The target is a type II toxin-antitoxin system antitoxin of the RelB/DinJ family, from Raoultibacter.

Target sequence: MYTTVSARLDARLKEEAEAVLSALGISHSAAIAALYSQIVFQQGLPFDVRIPRKNARMGLSYWELRDAVRGIAESCEVRAVWLYGPYATGAADAGSSIDLRIDAEEGSDFDTESFARAVEHLLGVPVRASLTPNLSRKFLNAIKETEEILYERG

Starting binder: MSFLSLDEALRALEEGKARARINFMRDERGNVFELIQFFDVETGEPIFNEFIPMEGKRGRVPPYAVSQDLSSSKEDVDIAKFLIKNILKRAQ

Predicted structure:
């Protein structure tokens, strides 16, 4: 008994991958079947998975940014992390930093600067992080329309 | 191979004898895991591994696997200590 698999892909990626497979004489369905067979055999992916970082400052995807923040934040005493600034508005360029607003857990000795350095190290893009209580009401109102939630506990 | 204590592994990192990799993982069922690894820089062999399950929310959150590789630079050592301190505090 056979069934189908479907996936949404970047159109250029799909086109380029299919051209490579065609040049090798491998059908699209054969390539997928081989991959699934290897996943089952190895109980994992048959290759190392890396998120490409061609130009981290200009090529950083929202998903890469979100997953890095979520992974690190989940290990820390934070309740929430918001993205604001150029990366939130879509205006980021090569000189832009990632701007994070952080709600730390009450009573925690959360080291905001070390958190920023850890995220920066992972992503290769400058990071500025601020605790919400350290931001003025005027500033919070200014970023409210464009900020986006990246992580929320619970 | 032989394994060190965490304190010994951190000291090896500080002294340039080890490198670290800290792994942040969430599976399809919503379980959150941390894996702390240190490797001997000359042999590449593991000298410390600790797998730490964390409390995570269940639901439809997509899985992820993110690895942070840290060397013996002052900055990397500080990041490693920060991450490990927080991981262990959260695991209690």
């Amino acid at each position: 008994m056979y069934t189908t698999v479907s996936a949404r892909l970047d159109a250029r990626l799909k086109e380029e991958a299919e051209a490579v497979l065609s040049a090798l004489g491998i059908s699209h369905s054969a390539a997928i079947a081989a991959l699934y067979s290897q996943i089952v055999f190895q109980q994992g992916l048959p290759f190392d998975v890396r998120i490409p970082r061609k130009n981290a400052r200009m090529g950083l995807s929202y998903w890469e940014l979100r997953d890095a923040v979520r992974g690190i934040a989940e290990s820390c005493e934070v309740r929430a992390v918001w993205l604001y600034g150029p990366y939130a508005t879509g205006a980021a360029d090569a000189g832009s930093s990632i701007d994070l607003r952080i709600d730390a857990e009450e009573g925690s000795d959360f080291d905001t600067e070390s958190f920023a350095r850890a995220v920066e190290h992972l992503l290769g893009v400058p990071v500025r992080a601020s605790l919400t209580p350290n931001l003025s009401r005027k500033f919070l109102n200014a970023i409210k329309e464009t900020e986006e939630i990246l992580y929320e506990r619970g | 191979m032989s394994f060190l204590s965490l304190d010994e592994a951190l000291r090896a990192l500080e002294e340039g004898k080890a490198r670290a990799r800290i792994n942040f993982m969430r599976d399809e069922r919503g379980n959150v895991f941390e894996l702390i690894q240190f490797f001997d820089v000359e042999t590449g062999e593991p000298i410390f591994n600790e797998f730490i399950p964390m409390e995570g929310k269940r639901g439809r959150v997509p899985p992820y696997a993110v690895s942070q590789d840290l060397s013996s630079s002052k900055e990397d050592v500080d990041i490693a200590k920060f991450l490990i301190k927080n991981i262990l505090k959260r695991a209690q």

All structures and binding effects here are predictions from computer-generated interfaces, not measurements.

Q: What does F82Y, in the binder's second helix, do to the starting design?

A: It is predicted to impair binding severely. Phe82 rests against the target's Cys76, Asp111, Ser114, Phe115 and Ala118, but with tyrosine no reliable complex emerges. The site may have no room or partner for an added hydroxyl. The starting design remains the baseline, the best design so far.

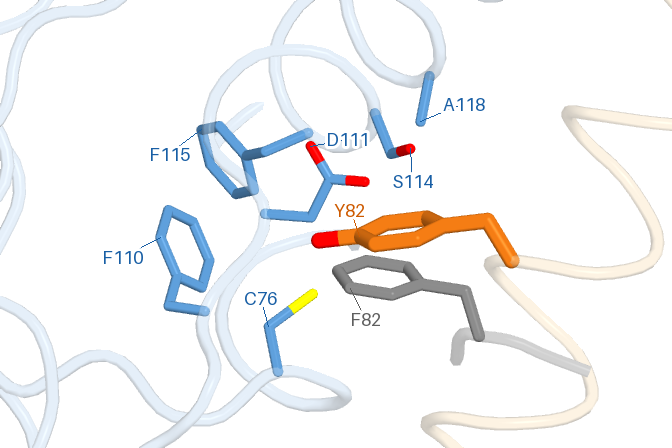
F82Y near the target's Cys76, Phe115 and Ala118, with the old side chain gray, the new one orange and target residues blue. These views use one predicted model apiece and draw its polar contacts as dashes; a bond that most other predictions lack is treated as absent in the text.

Q: How does V66L, in the binder's fourth strand, compare with the baseline?

A: This candidate is predicted to impair binding and is dropped. Valine touches the target's Asp67 and Leu122, while leucine keeps only Leu122. The binder shifts, making some new contacts but losing the hydrogen bond from its Asp76 to the target's His121. The longer side chain probably fits less neatly.

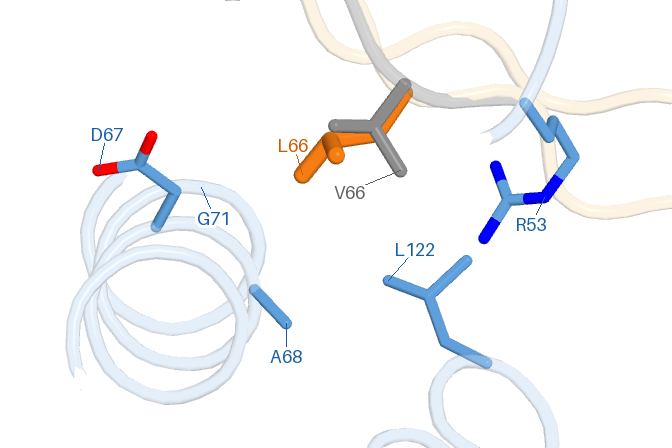
V66L near the target's Asp67 and Leu122, with the old binder overlaid on the new pose.

Q: What follows from E75D in the binder's second helix?

A: Predicted binding is essentially unchanged, and the baseline stays. The binder's Glu75 only grazes the target's Arg117, and the shorter aspartate makes no lasting contact, so little seems to be at stake. A new salt bridge from the binder's Arg90 to the target's Glu74 brings no net gain.

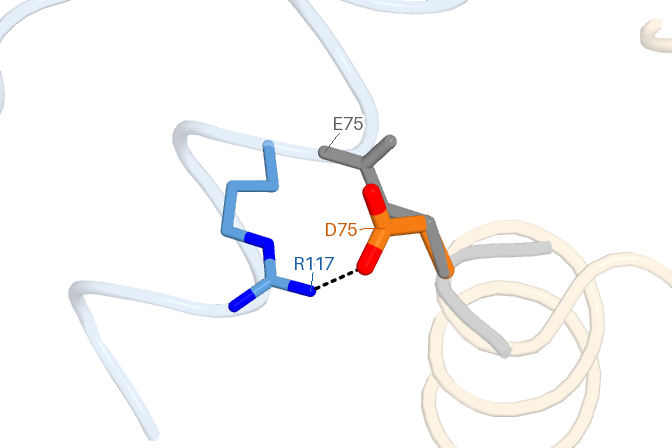
E75D beside the target's Arg117.

Q: What is the effect of Y64Q in the binder's fourth strand?

A: The mutation is predicted to impair binding greatly and is rejected. Tyr64 lies against Asp67 and Gly71 on a target helix, and the glutamine version finds no dependable pose. Glycine leaves an open patch that a flat ring can cover, which a flexible amide presumably cannot do as well.

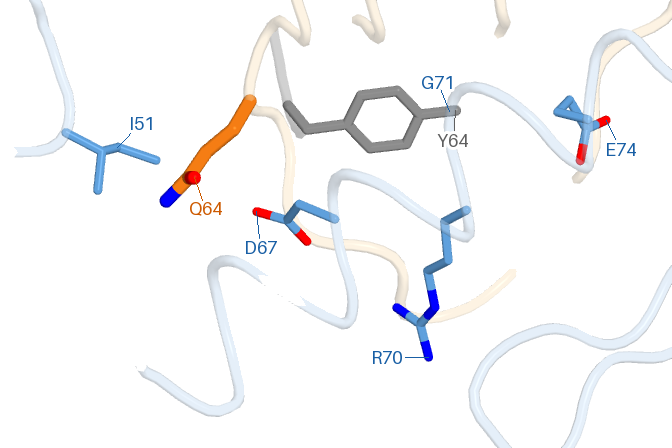
Y64Q overlaid on the earlier pose, near the target's Asp67, Arg70 and Gly71.

Q: How does the binder fare with F24K in its first strand, E55R in a loop and I87F in its second helix?

A: Together they are predicted to impair binding sharply, and none is kept. Phe24 covers the target's Gly71, Ile72 and Ser75, whereas Glu55 and Ile87 merely brush its Glu74 and Ser75, respectively. The variant cannot be placed with confidence. Putting a charge on a largely nonpolar patch makes F24K a plausible cause, but it is not tested alone.

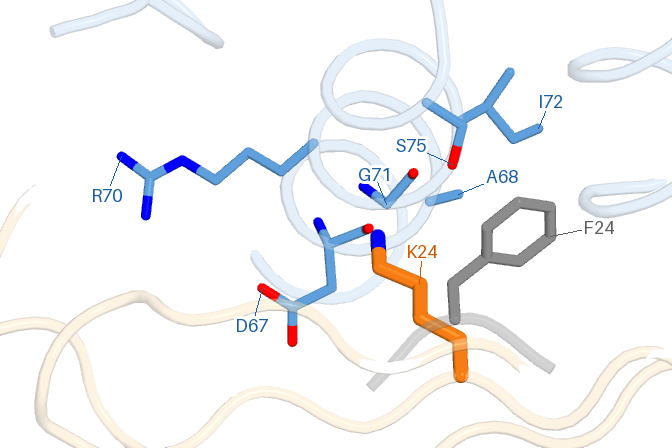
F24K overlaid on the earlier pose, near the target's Gly71, Ile72 and Ser75.

Q: What does F82L do in the binder's second helix?

A: Leucine is predicted to impair binding severely, so Phe82 stays. The ring's contacts around the target's Cys76 and Phe115 give way to an uncertain pose. With the tyrosine result, this suggests that the site needs phenylalanine's size and shape as well as its nonpolar character.

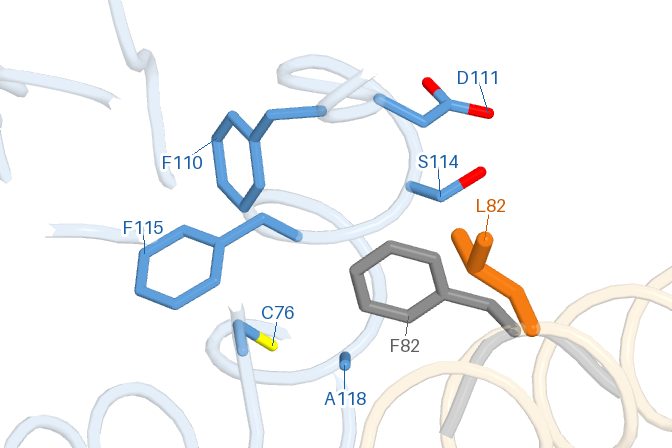
F82L overlaid on the earlier pose, near the target's Cys76, Phe115 and Ala118.

Q: What comes of Q68M in the binder's fourth strand?

A: It is predicted to improve binding and becomes the baseline. Glutamine hydrogen-bonds to the target's His121 and Ala118 backbone and touches Leu122. Methionine gives up those bonds and nestles against Ala118 and Leu122, nonpolar neighbours that probably suit it better. The pose also shifts, adding a salt bridge from the binder's Arg21 to the target's Asp48.

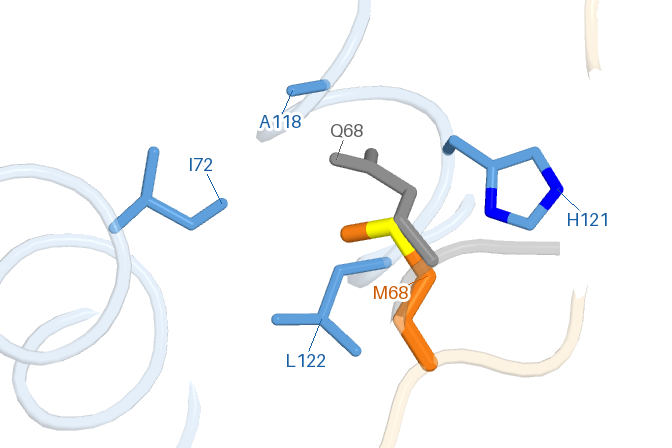
Q68M among the target's Ile72, Ala118, His121 and Leu122.

Q: With Met68 in the binder, what does F82L do?

A: Again it is predicted to impair binding severely and is discarded. Phe82 here contacts the target's Cys76, Asp111, Ser114 and Phe115, and leucine yields no trustworthy complex. Met68 apparently cannot make up for the missing ring.

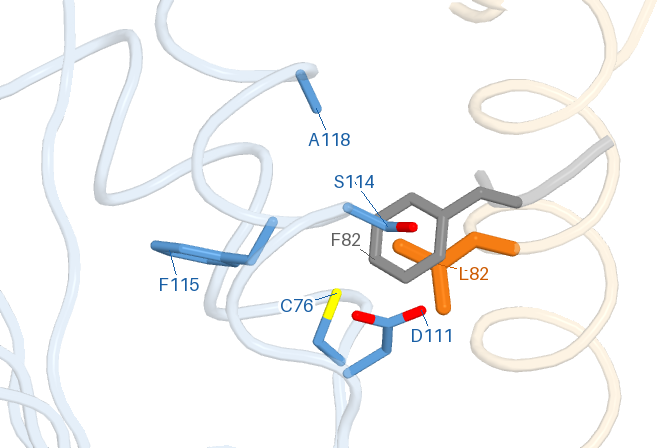
F82L near the target's Cys76, Ser114 and Phe115.

Q: What happens with M54V in a binder loop, plus Y64V and D69I in the fourth strand?

A: The trio is predicted to impair binding, and the baseline stands. Val54 loses methionine's faint touch on the target's Glu74 and Ser75, and Val64 loses tyrosine's hold on its Asp67, Arg70 and Gly71. Ile69 makes a backbone hydrogen bond to the target's His121, which Asp69 barely reached. The binder moves, trading other contacts too. Losing the Tyr64 ring may matter most, as Y64Q suggests, but the effects cannot be separated.

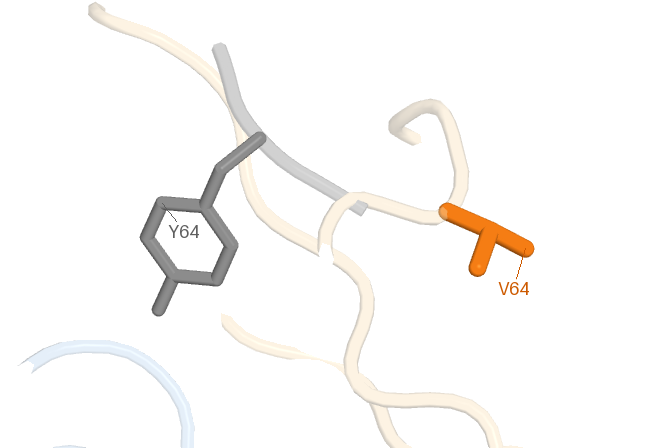
Y64V with the old binder overlaid on the new pose and no target residue close enough to draw.

Q: How do the binder mutations F51L, L70W and L83A, in the third strand, fourth strand and second helix, work out?

A: This candidate is predicted to impair binding greatly and is set aside. Phe51 has no stable target contact, Leu70 leans on the target's His121, and Leu83 meets its Ala118. The variant has no convincing pose. Tryptophan could crowd the interface, alanine could leave a gap, or F51L could disturb the fold.

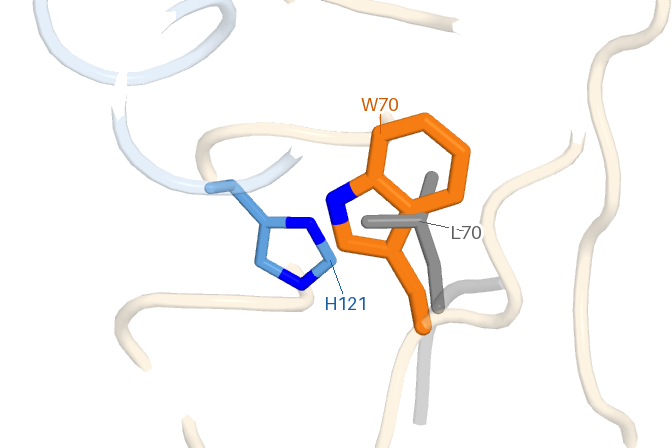
L70W overlaid on the earlier pose, beside the target's His121.

Q: What about A65P in the binder's fourth strand?

A: Proline is predicted to impair binding severely and is not retained. Ala65 sits against the target's Val49 and Arg50, and the variant's placement is unreliable. Proline lacks a backbone NH and restricts the chain's angles, so it may distort the strand that also carries Tyr64, Val66 and Met68.

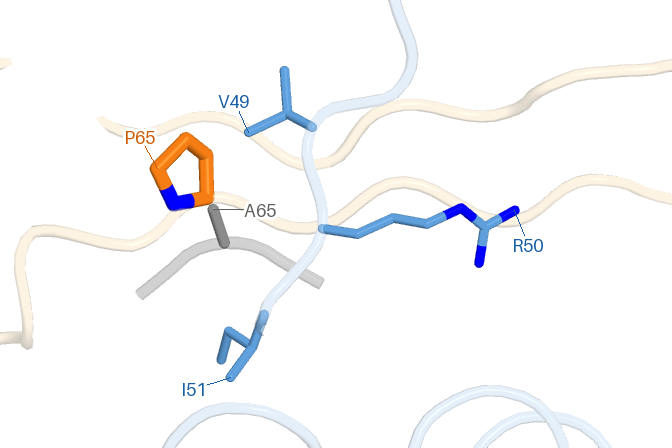
A65P beside the target's Val49, Arg50 and Ile51.

Q: What does N86Q change in the binder's second helix?

A: It is predicted to improve binding and joins the baseline. Asparagine touches only the target's Cys76. Glutamine keeps that contact, reaches Phe110 and hydrogen-bonds to both the backbone and side chain of Glu77. One extra methylene seems to bring the amide within range. The binder's Met68 and Phe82 also gain contacts, with the target's Ile72 and Phe110 respectively.

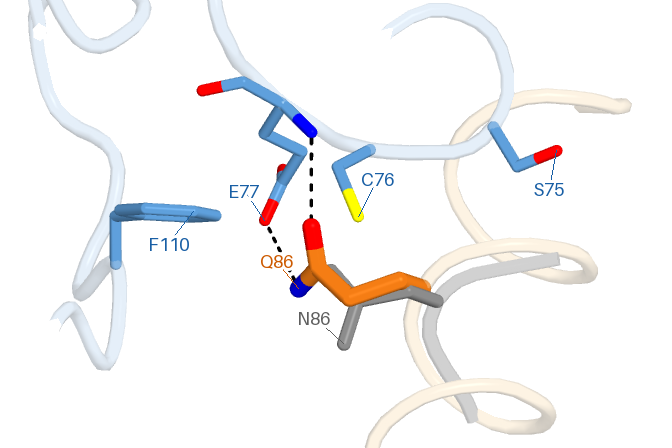
N86Q near the target's Cys76, Glu77 and Phe110.

Q: What is the result of M54L and P62E in binder loops, with D69H in the fourth strand?

A: The combination is predicted to improve binding, and all three enter the baseline. Pro62 scarcely touches the target's Arg70, while Glu62 forms salt bridges with its Arg66 and Arg70. Asp69 sits near the like-charged Asp48 of the target; His69 hydrogen-bonds to it instead and keeps the backbone bond to His121. Leu54 only skims the target's Glu74 and Ser75, where methionine rested on Ser75. Better charge matching is a likely explanation, though no single mutation can be credited.

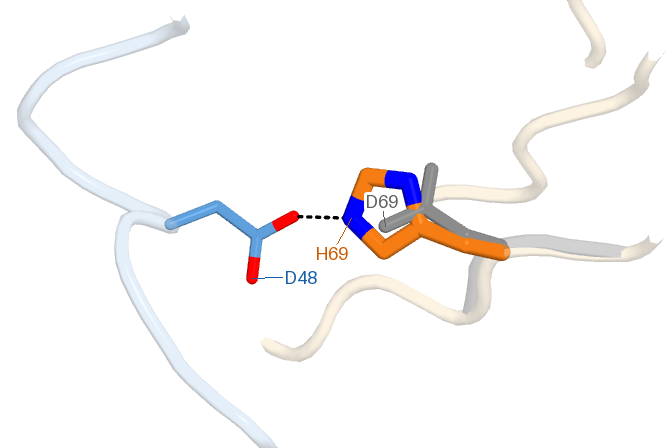
D69H beside the target's Asp48, with the old binder overlaid on the new pose.

Q: How does the binder respond to the loop mutation L54T?

A: Threonine is predicted to impair binding, so Leu54 stays. Leucine lightly touches the target's Glu74 and Ser75, and threonine only Glu74, a difference too small to explain the result. The effect may be indirect: the binder's Val66 and Met68 lose contact with the target's Asp67 and Ile72, although other contacts appear.

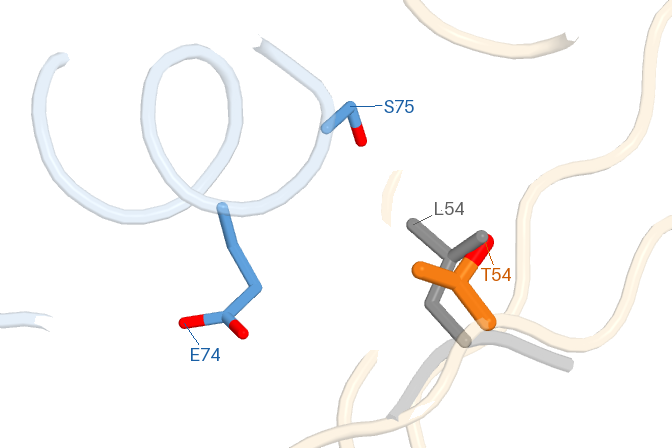
L54T near the target's Glu74 and Ser75.

Q: What do F24T, M68E and F82N do, spread across the binder's first strand, fourth strand and second helix?

A: They are predicted to impair binding drastically and are abandoned. Phe24 and Met68 both meet the target's Ile72, Met68 also meets its Ala118, His121 and Leu122, and Phe82 lies by its Phe110 and Phe115. With all three made polar, no credible pose remains. Lost hydrophobic packing is the probable cause, though each mutation's share is unknown.

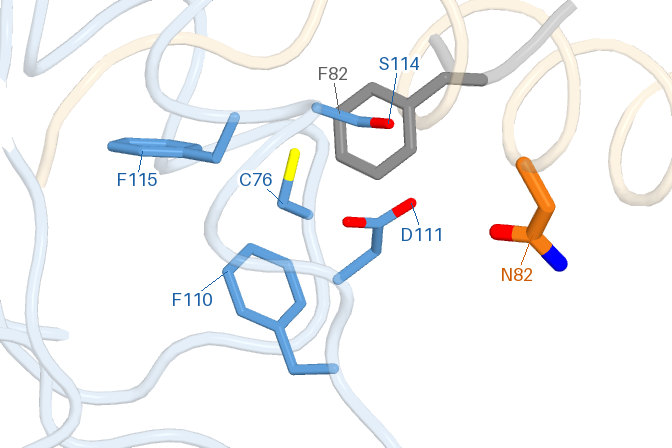
F82N overlaid on the earlier pose, near the target's Cys76, Phe110 and Phe115.

Q: What is the outcome of M68H in the binder's fourth strand?

A: Histidine is predicted to impair binding greatly, and Met68 remains. It keeps methionine's contacts with the target's Ala118, His121 and Leu122 and adds a hydrogen bond to His121, but loses Ile72. The binder's Val66 also parts from the target's Asp67, and His69 loses its backbone bond to His121. As with glutamine, a hydrogen bond here seems worth less than flexible nonpolar packing.

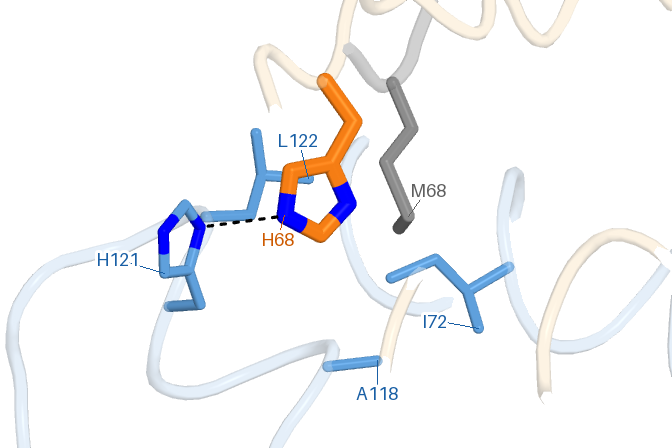
M68H among the target's Ile72, Ala118, His121 and Leu122.

Q: What does S67E do in the binder's fourth strand?

A: It leaves predicted binding about level and is not adopted. Serine contacts the target's Asp48, while glutamate just grazes its Leu122. The new charge may avoid repulsion by staying clear of Asp48.

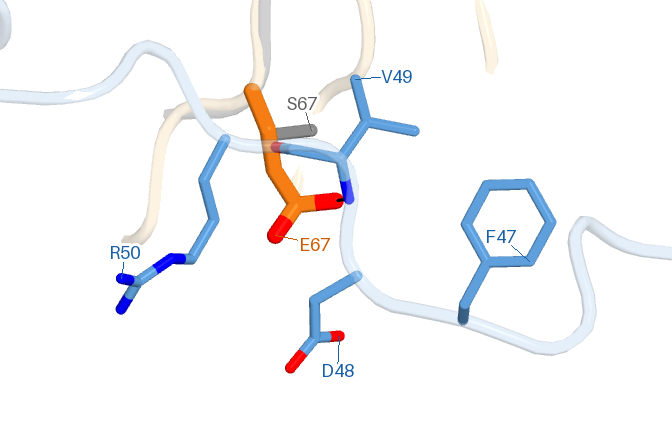
S67E near the target's Phe47, Asp48, Val49 and Arg50, with the old binder overlaid on the new pose.

The best design carries M54L, P62E, Q68M, D69H and N86Q, and is predicted to bind far better than the starting one.

Final binder: MSFLSLDEALRALEEGKARARINFMRDERGNVFELIQFFDVETGEPIFNEFIPLEGKRGRVEPYAVSMHLSSSKEDVDIAKFLIKQILKRAQ

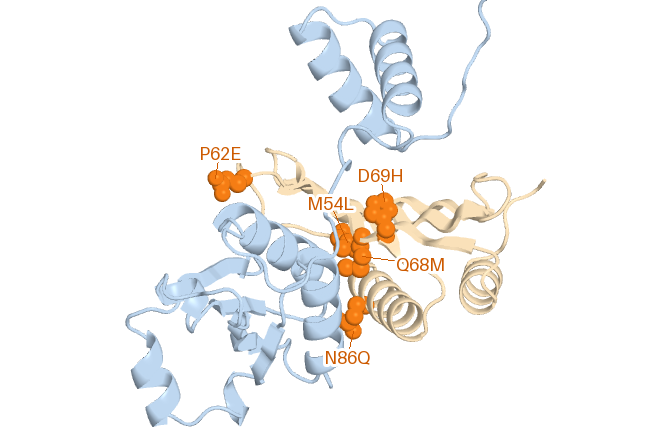
The final complex, with the target pale blue, the binder pale orange and the changed side chains as orange spheres.

The predictions favor a binder that covers the target's helices with well-fitted, largely nonpolar side chains. That means phenylalanine at binder position 82 against the target's Cys76, Phe110 and Phe115, tyrosine at 64 over Gly71, compact valine at 66, and flexible methionine at 68 between Ile72 and Leu122. Phe24 covers the target's Gly71, Ile72 and Ser75, though it is only changed alongside other residues.

Around this core, they favor the binder's Gln86, long enough to hydrogen-bond to the target's Glu77. Glu62 facing the target's Arg66 and Arg70, and His69 facing its Asp48, are favored as a set with Leu54. Binder positions 67 and 75 tolerate the changes tried. The changes to avoid in the binder are replacing the Phe82 or Tyr64 ring, and placing a polar residue at 68, leucine at 66, proline at 65 or threonine at 54.